The target was a DUF1579 domain-containing protein from Sphingomonadaceae.

Target sequence: MTPSLALFVALQAAAPESAPPALAPELQPLAFLVGSCWRATFPGTAIVNTHCYSAMHGGRHVRNRHIVEGAPGPYSGETIFRWDPERAQIRYDYWGSDGGYSTGTVVATDDGLSFPEESYLGVRGQRLTMRAAMRDVGPEGYEGSSEMREGEGWREMWRMRFTRIGPAPAGD

Starting minibinder sequence: DLEEEFEERAREFLRELFGEEATDDFQERAIDLFFVFLKQNDYGVGDDDDDDSGSRFDFGDGDDDLEELFELLREFLNFFFRFA

In silico complex, binder last:
Amino acid sequence: MTPSLALFVALQAAAPESAPPALAPELQPLAFLVGSCWRATFPGTAIVNTHCYSAMHGGRHVRNRHIVEGAPGPYSGETIFRWDPERAQIRYDYWGSDGGYSTGTVVATDDGLSFPEESYLGVRGQRLTMRAAMRDVGPEGYEGSSEMREGEGWREMWRMRFTRIGPAPAGD
Amino acid sequence: DLEEEFEERAREFLRELFGEEATDDFQERAIDLFFVFLKQNDYGVGDDDDDDSGSRFDFGDGDDDLEELFELLREFLNFFFRFA
């Protein structure tokens, strides 16, 4: 009886389908998003925005990808969330299909998430300062909103209801 | 004058871009936010809050300025999509 045969059989027999990805403890505030795609319609239009969230690297990162459909030319973007141990914060980077970039932080709230402030840098050097929130979070949906900085205050850009539309693809 | 012409054409552009369902309220909001964006980036838009009821911006002349405004508007509209 050869040890290599027993090892080969054990490897094949022990390959169960993957368990749901676990998130790092510090990323648990994002857990309600992970594994699902969420969709909303931009108010006053027929344009649809779909976001999908998935775990990466054994739950040490979260990937969000989104695509906007129904407008001339597709728009998409990607976010990678991570824990910053130096600042004790969940941070993210965003890349848009227009070539723009931003970074920011996310904070858990009583009923969702807050994205306190971010400055998006467009490819021509233009900037837009904004903030966002997710509220009224449940397993089947949440309300998303965003605001644009105006002087020392904020003006609402969007408010829309996202609904869960199914499982997300794997992050990695 | 230039501002008024821009707004009239911008509403037409927004209807074409967002379809028949683009409401007047959405169009007004999009244009208002666009002017806030222009001010934030120093594109010569009413940079004083003393805010007299004058023009929201003071671009120079004619068609070249209008074409530039529409290029900026298209870029601005991508921002609508990233934080929704």

All structures and binding outcomes described here were computed, and none was measured in an assay.

Round 1 tried R29→M + L33→I on the binder, and the prediction was, in a word, worse. Methionine rested against target W158 as arginine had, and isoleucine kept leucine's contacts with target M148, R155 and M157. Binder F76 lost touch with target M148, but the contacts otherwise offered little explanation. The starting design remained the current lead.

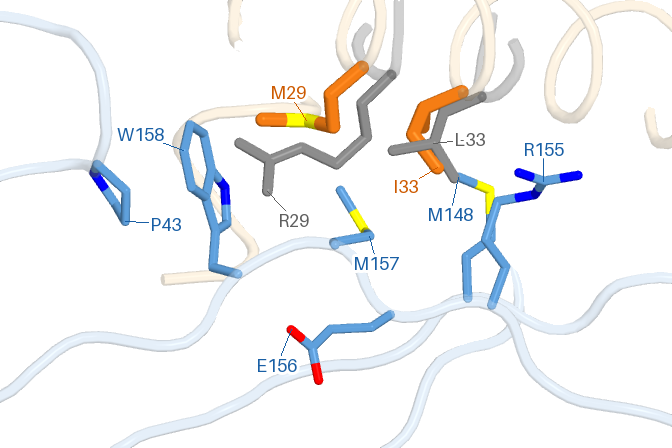
L33→I and R29→M near target M148, R155, M157 and W158, with old side chains in gray, new ones in orange and target residues in blue. These views use one predicted model apiece and draw its polar contacts as dashes; the discussion ignores those that don't recur across predictions.

In round 2, once E75→D + F80→Y + F83→S were in the sequence, predicted affinity was higher. In helix 3, the shorter aspartate kept the salt bridge to target R124 and the hydrogen bond to Q126. Tyrosine stayed against target M157 and W158 and also reached F42, though it lost a backbone hydrogen bond to W158. In the binder's tail, serine gave up phenylalanine's contact with target S146 but hydrogen-bonded to W158. Broader aromatic contact and the new polar bonds may both have helped. All three substitutions were carried forward.

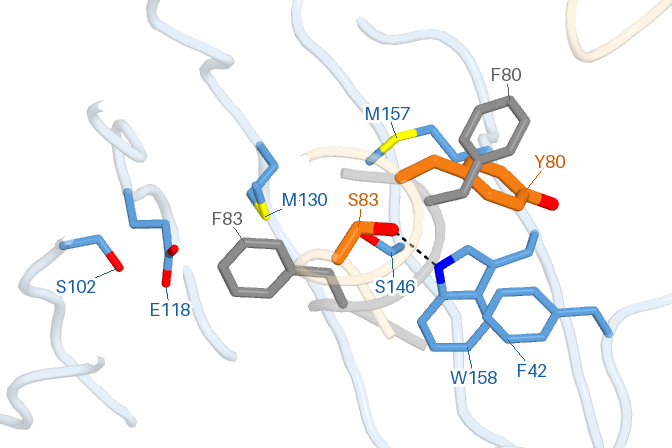
F83→S and F80→Y near target F42, M130, S146, M157 and W158.

All told, the F79→M + R82→K variant of round 3 was predicted to bind about as well as the current lead. Methionine in helix 3 held on to target Y120, Q126 and L128 while losing G122 and R127. Lysine in the tail preserved the salt bridge to target E118 and added contacts with Y75 and M130. Keeping a hydrophobic group and a positive charge apparently sufficed, but neither substitution was adopted.

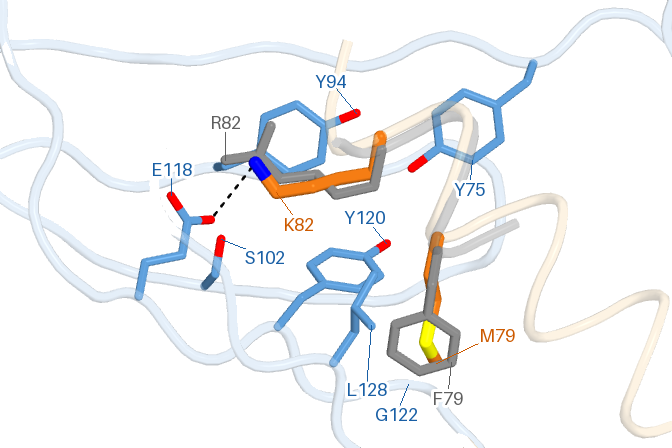
R82→K and F79→M near target Y94, E118, Y120 and L128.

With L17→F + D75→E + A84→N in place for round 4, the binder was expected to hold the target much as before. Phenylalanine in helix 1 touched target A71 as well as P72, while glutamate lost aspartate's polar bonds to target R124 and Q126. The binder's terminal residue left target F42, W158, N49 and H51 for F115 and A132. Gains and losses may have cancelled, and the current lead stood.

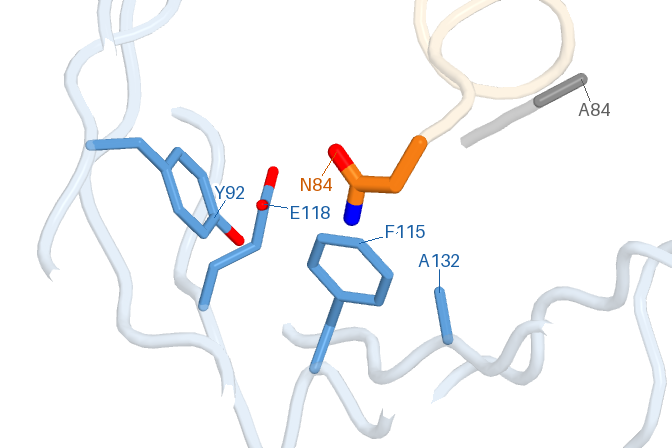
A84→N near target Y92, F115, E118 and A132, with the old binder laid onto the new pose.

In round 5, the affinity of L33→E + Y80→N was estimated to be far lower than that of the current lead. Glutamate in helix 2 lost leucine's contact with target R155 and placed a charge beside the nonpolar M148 and M157. Asparagine hydrogen-bonded to target W158 but no longer reached F42. Polar groups are costly to strip of water, so both were probably poor replacements on this hydrophobic surface. The pair was discarded.

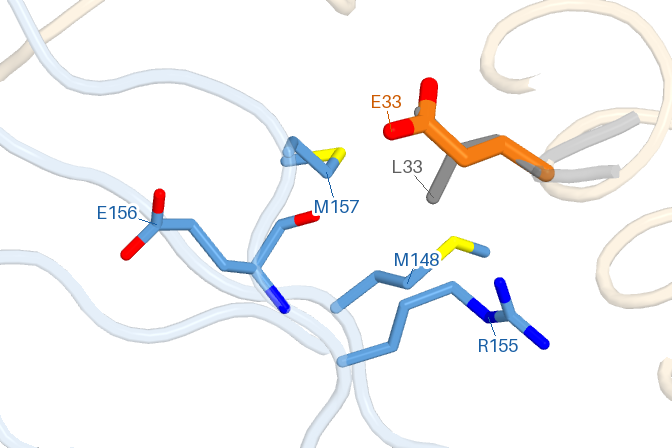
L33→E near target M148, R155, E156 and M157.

Round 6 placed R29→N + A84→P on the binder, and computed affinity rose above that of the current lead. Asparagine in helix 2 hydrogen-bonded to the target backbone at M157, where arginine had used E156. Proline exchanged alanine's contacts for a seat against target F115 and A132 and a backbone hydrogen bond to Y53. Binder S83 took over bonding to target N49 and H51, alanine's former partners. This handover, absent in round 4, may have made the move worthwhile, although position 29 could also have contributed. Both substitutions joined the current lead.

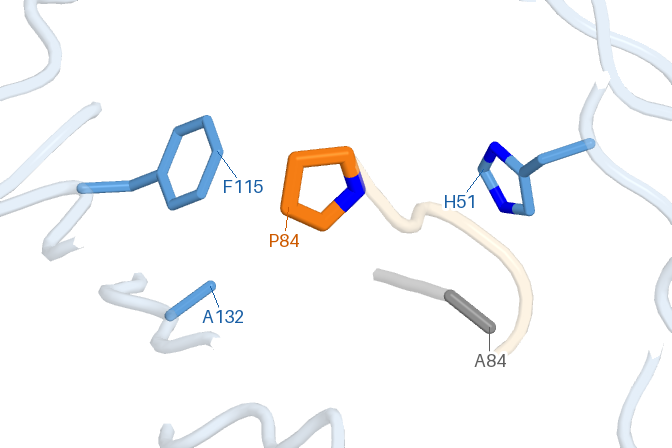
A84→P near target H51, F115 and A132, with the old binder laid onto the new pose.

The predicted verdict on F37→V + Y80→V in round 7 was, in short, far worse. Valine at 37, in helix 2, kept target L128 but traded Q126 for M148. Valine at 80 only grazed target F42, M157 and W158, and the backbone hydrogen bond to W158 disappeared. Hydrophobic character alone seemed insufficient, since a small branched side chain cannot cover the area of a ring. Neither was kept.

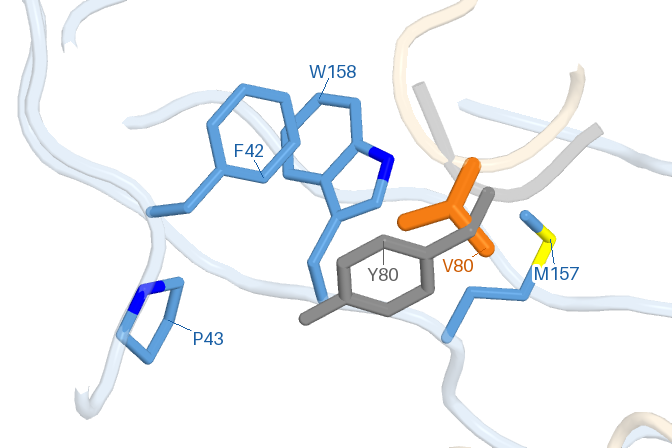
Y80→V near target F42, P43, M157 and W158.

Once D75→H + N78→F + F79→P entered helix 3 in round 8, modelled affinity was lower. Histidine hydrogen-bonded to target R124 but lost the salt bridge and the hold on Q126. Phenylalanine met target Y75 and D98, as asparagine had. Proline gained target M130 but lost Q126 and R127, and, lacking a backbone NH, may have strained the helix. Either that strain or the missing charge could have explained the decline, and the current lead was retained.

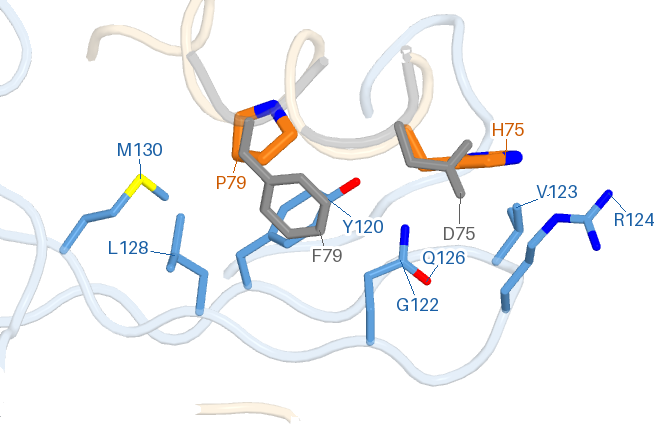
F79→P and D75→H near target Y120, R124, Q126 and L128.

On balance, round 9's L72→F + S83→A variant was predicted to bind more weakly. Leucine in helix 3 had only brushed target Q126, and phenylalanine found no lasting partner. Alanine stayed against target W158 and bonded to H51 through its backbone, but lacked the hydroxyl that had served both N49 and H51. That loss was the more visible candidate, though the larger ring might have disturbed the binder itself. The variant was set aside.

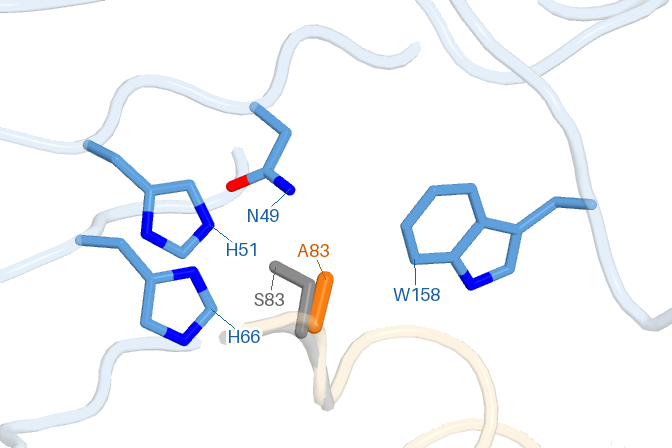
S83→A near target N49, H51, H66 and W158.

Given E21→G + R82→Y in round 10, the binder was modelled as binding about as before. Glycine, in the loop after helix 1, gave up contact with target A46. Tyrosine kept arginine's contacts with target Y94, Y120 and M130, added S102, and replaced the E118 salt bridge with hydrogen bonds to E118 and Y92. A positive charge at 82 therefore appeared dispensable. The current lead did not change.

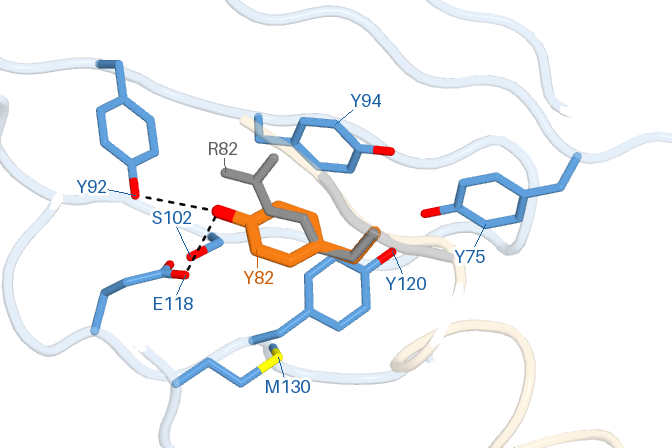
R82→Y near target Y92, Y94, E118, Y120 and M130.

Round 11's F37→R + E71→L + L72→A variant had an estimated affinity far below that of the current lead. Arginine stayed on target L128 and bonded to the R127 backbone, but lost Q126. Binder N41 lost its own bond to that backbone, and binder D75 its bond to target Q126. Positions 71 and 72 in helix 3 went from marginal contact to nothing steady. Removing the ring may have unsettled this polar network, or the helix 3 changes may have weakened the fold. All three were dropped.

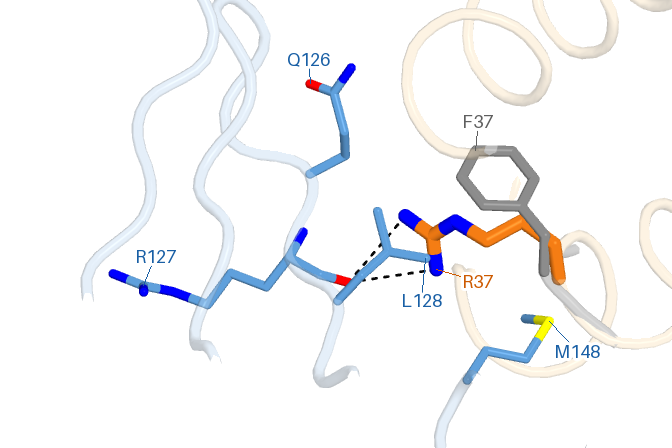
F37→R near target Q126, R127, L128 and M148.

Round 12 put Y43→S + F79→L on the binder, and predicted affinity roughly matched the current lead. Serine, in the loop after helix 2, lost tyrosine's hydrogen bond and contact with target Q126. Leucine kept target Y120 and L128 while exchanging Q126 and R127 for M130 and M157. As in round 3, position 79 seemed to accept a nonaromatic hydrophobic residue. Neither substitution was carried forward.

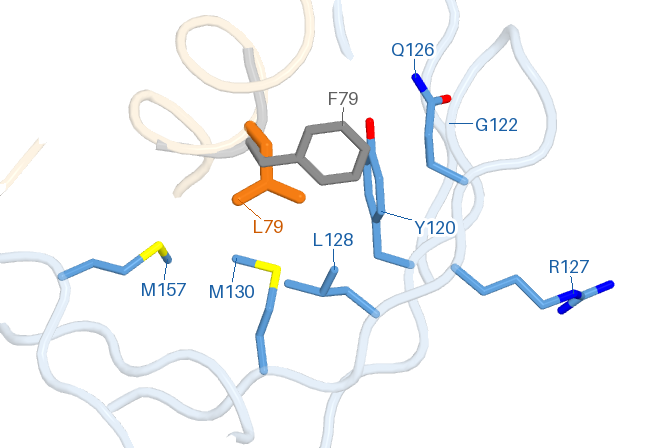
F79→L near target Y120, Q126, L128, M130 and M157.

One word summed up the prediction for L33→V + Q40→N + N78→V in round 13: worse. Valine at 33 still met target M148, R155 and M157, and valine at 78 still met target Y75 and D98. Asparagine in helix 2 even bonded to the backbone of target R149, which glutamine had only skimmed. The contacts did not explain the decline, although β-branched residues such as valine tend to destabilize helices. The current lead stayed in place.

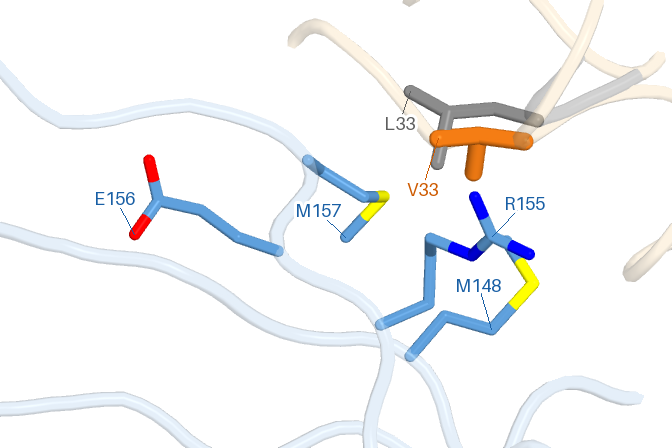
L33→V near target M148, R155, E156 and M157.

With L33→I + D75→R in the sequence for round 14, computed affinity was lower. Isoleucine kept target M148 and M157 but lost R155. Arginine replaced the salt bridge to target R124 with a nearby like charge, and binder F79 slipped away from target Q126 and R127. Repulsion was a plausible cause, but isoleucine had also accompanied the decline in round 1. Both were rejected.

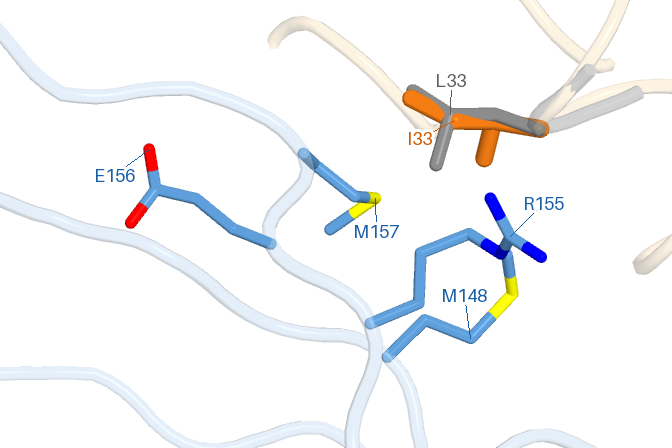
L33→I near target M148, R155, E156 and M157.

Overall, the L17→Y + N29→I + V36→Y variant of round 15 was predicted to bind much like the current lead. Tyrosine at 17 added target A71 to P72, while isoleucine lost the hydrogen bond to the backbone of target M157. Tyrosine at 36, in helix 2, kept valine's contacts with target M148, E150 and R155 and added a hydrogen bond to E150. One bond may have offset the other, and none of these substitutions was taken up.

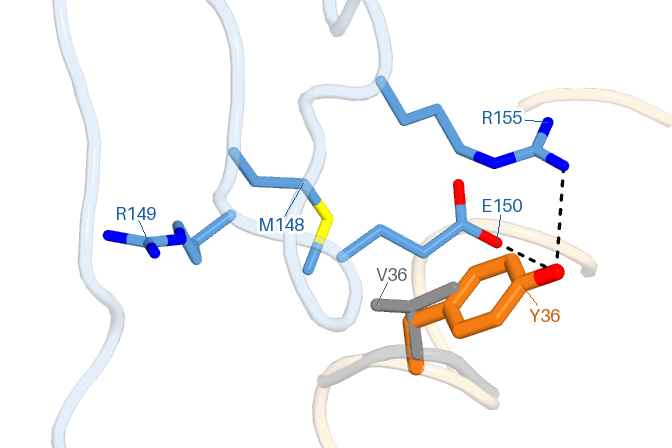
V36→Y near target M148, R149, E150 and R155.

The best design was therefore that of round 6, carrying R29→N + E75→D + F80→Y + F83→S + A84→P. It was predicted to bind far better than the starting design, with a confidently modelled interface.

Final sequence: DLEEEFEERAREFLRELFGEEATDDFQENAIDLFFVFLKQNDYGVGDDDDDDSGSRFDFGDGDDDLEELFELLRDFLNFYFRSP

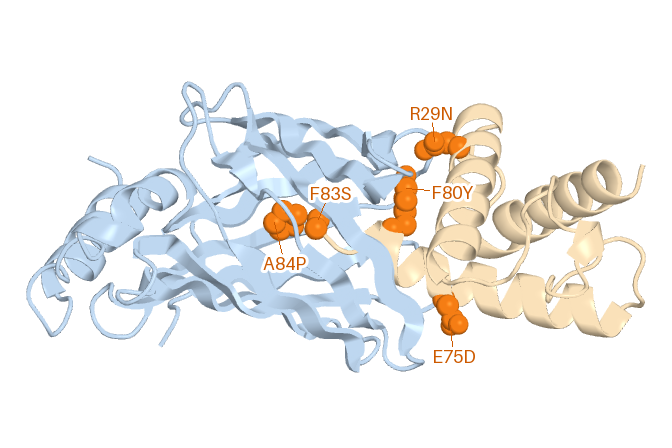
The whole final complex, with the target in pale blue, the binder in pale orange and side chains that differ from the start as orange spheres.

Because substitutions always came in groups, each positional preference remained an inference. The predictions favored an interface carried by helix 2, the end of helix 3 and the tail. Its nonpolar part used binder L33 against target M148 and M157, binder F37 against target Q126 and L128, and binder Y80 across target F42, M157 and W158. Binder F81, never varied, lay against target F42, V68 and Y75. Position 79 accepted phenylalanine, methionine or leucine beside target Y120 and L128.

For the polar part, the predictions favored an acidic residue at 75 facing target R124, a long hydrogen-bond donor at 82 reaching target E118, and serine at 83 for target N49 and H51. Proline at 84, against target F115 and A132, was favored together with asparagine at 29. The choices to avoid, as far as the predictions went, were β-branched or acidic residues at 33, loss of the rings at 37 and 80, histidine or arginine at 75, proline within the helix at 79, and removal of the hydroxyl at 83.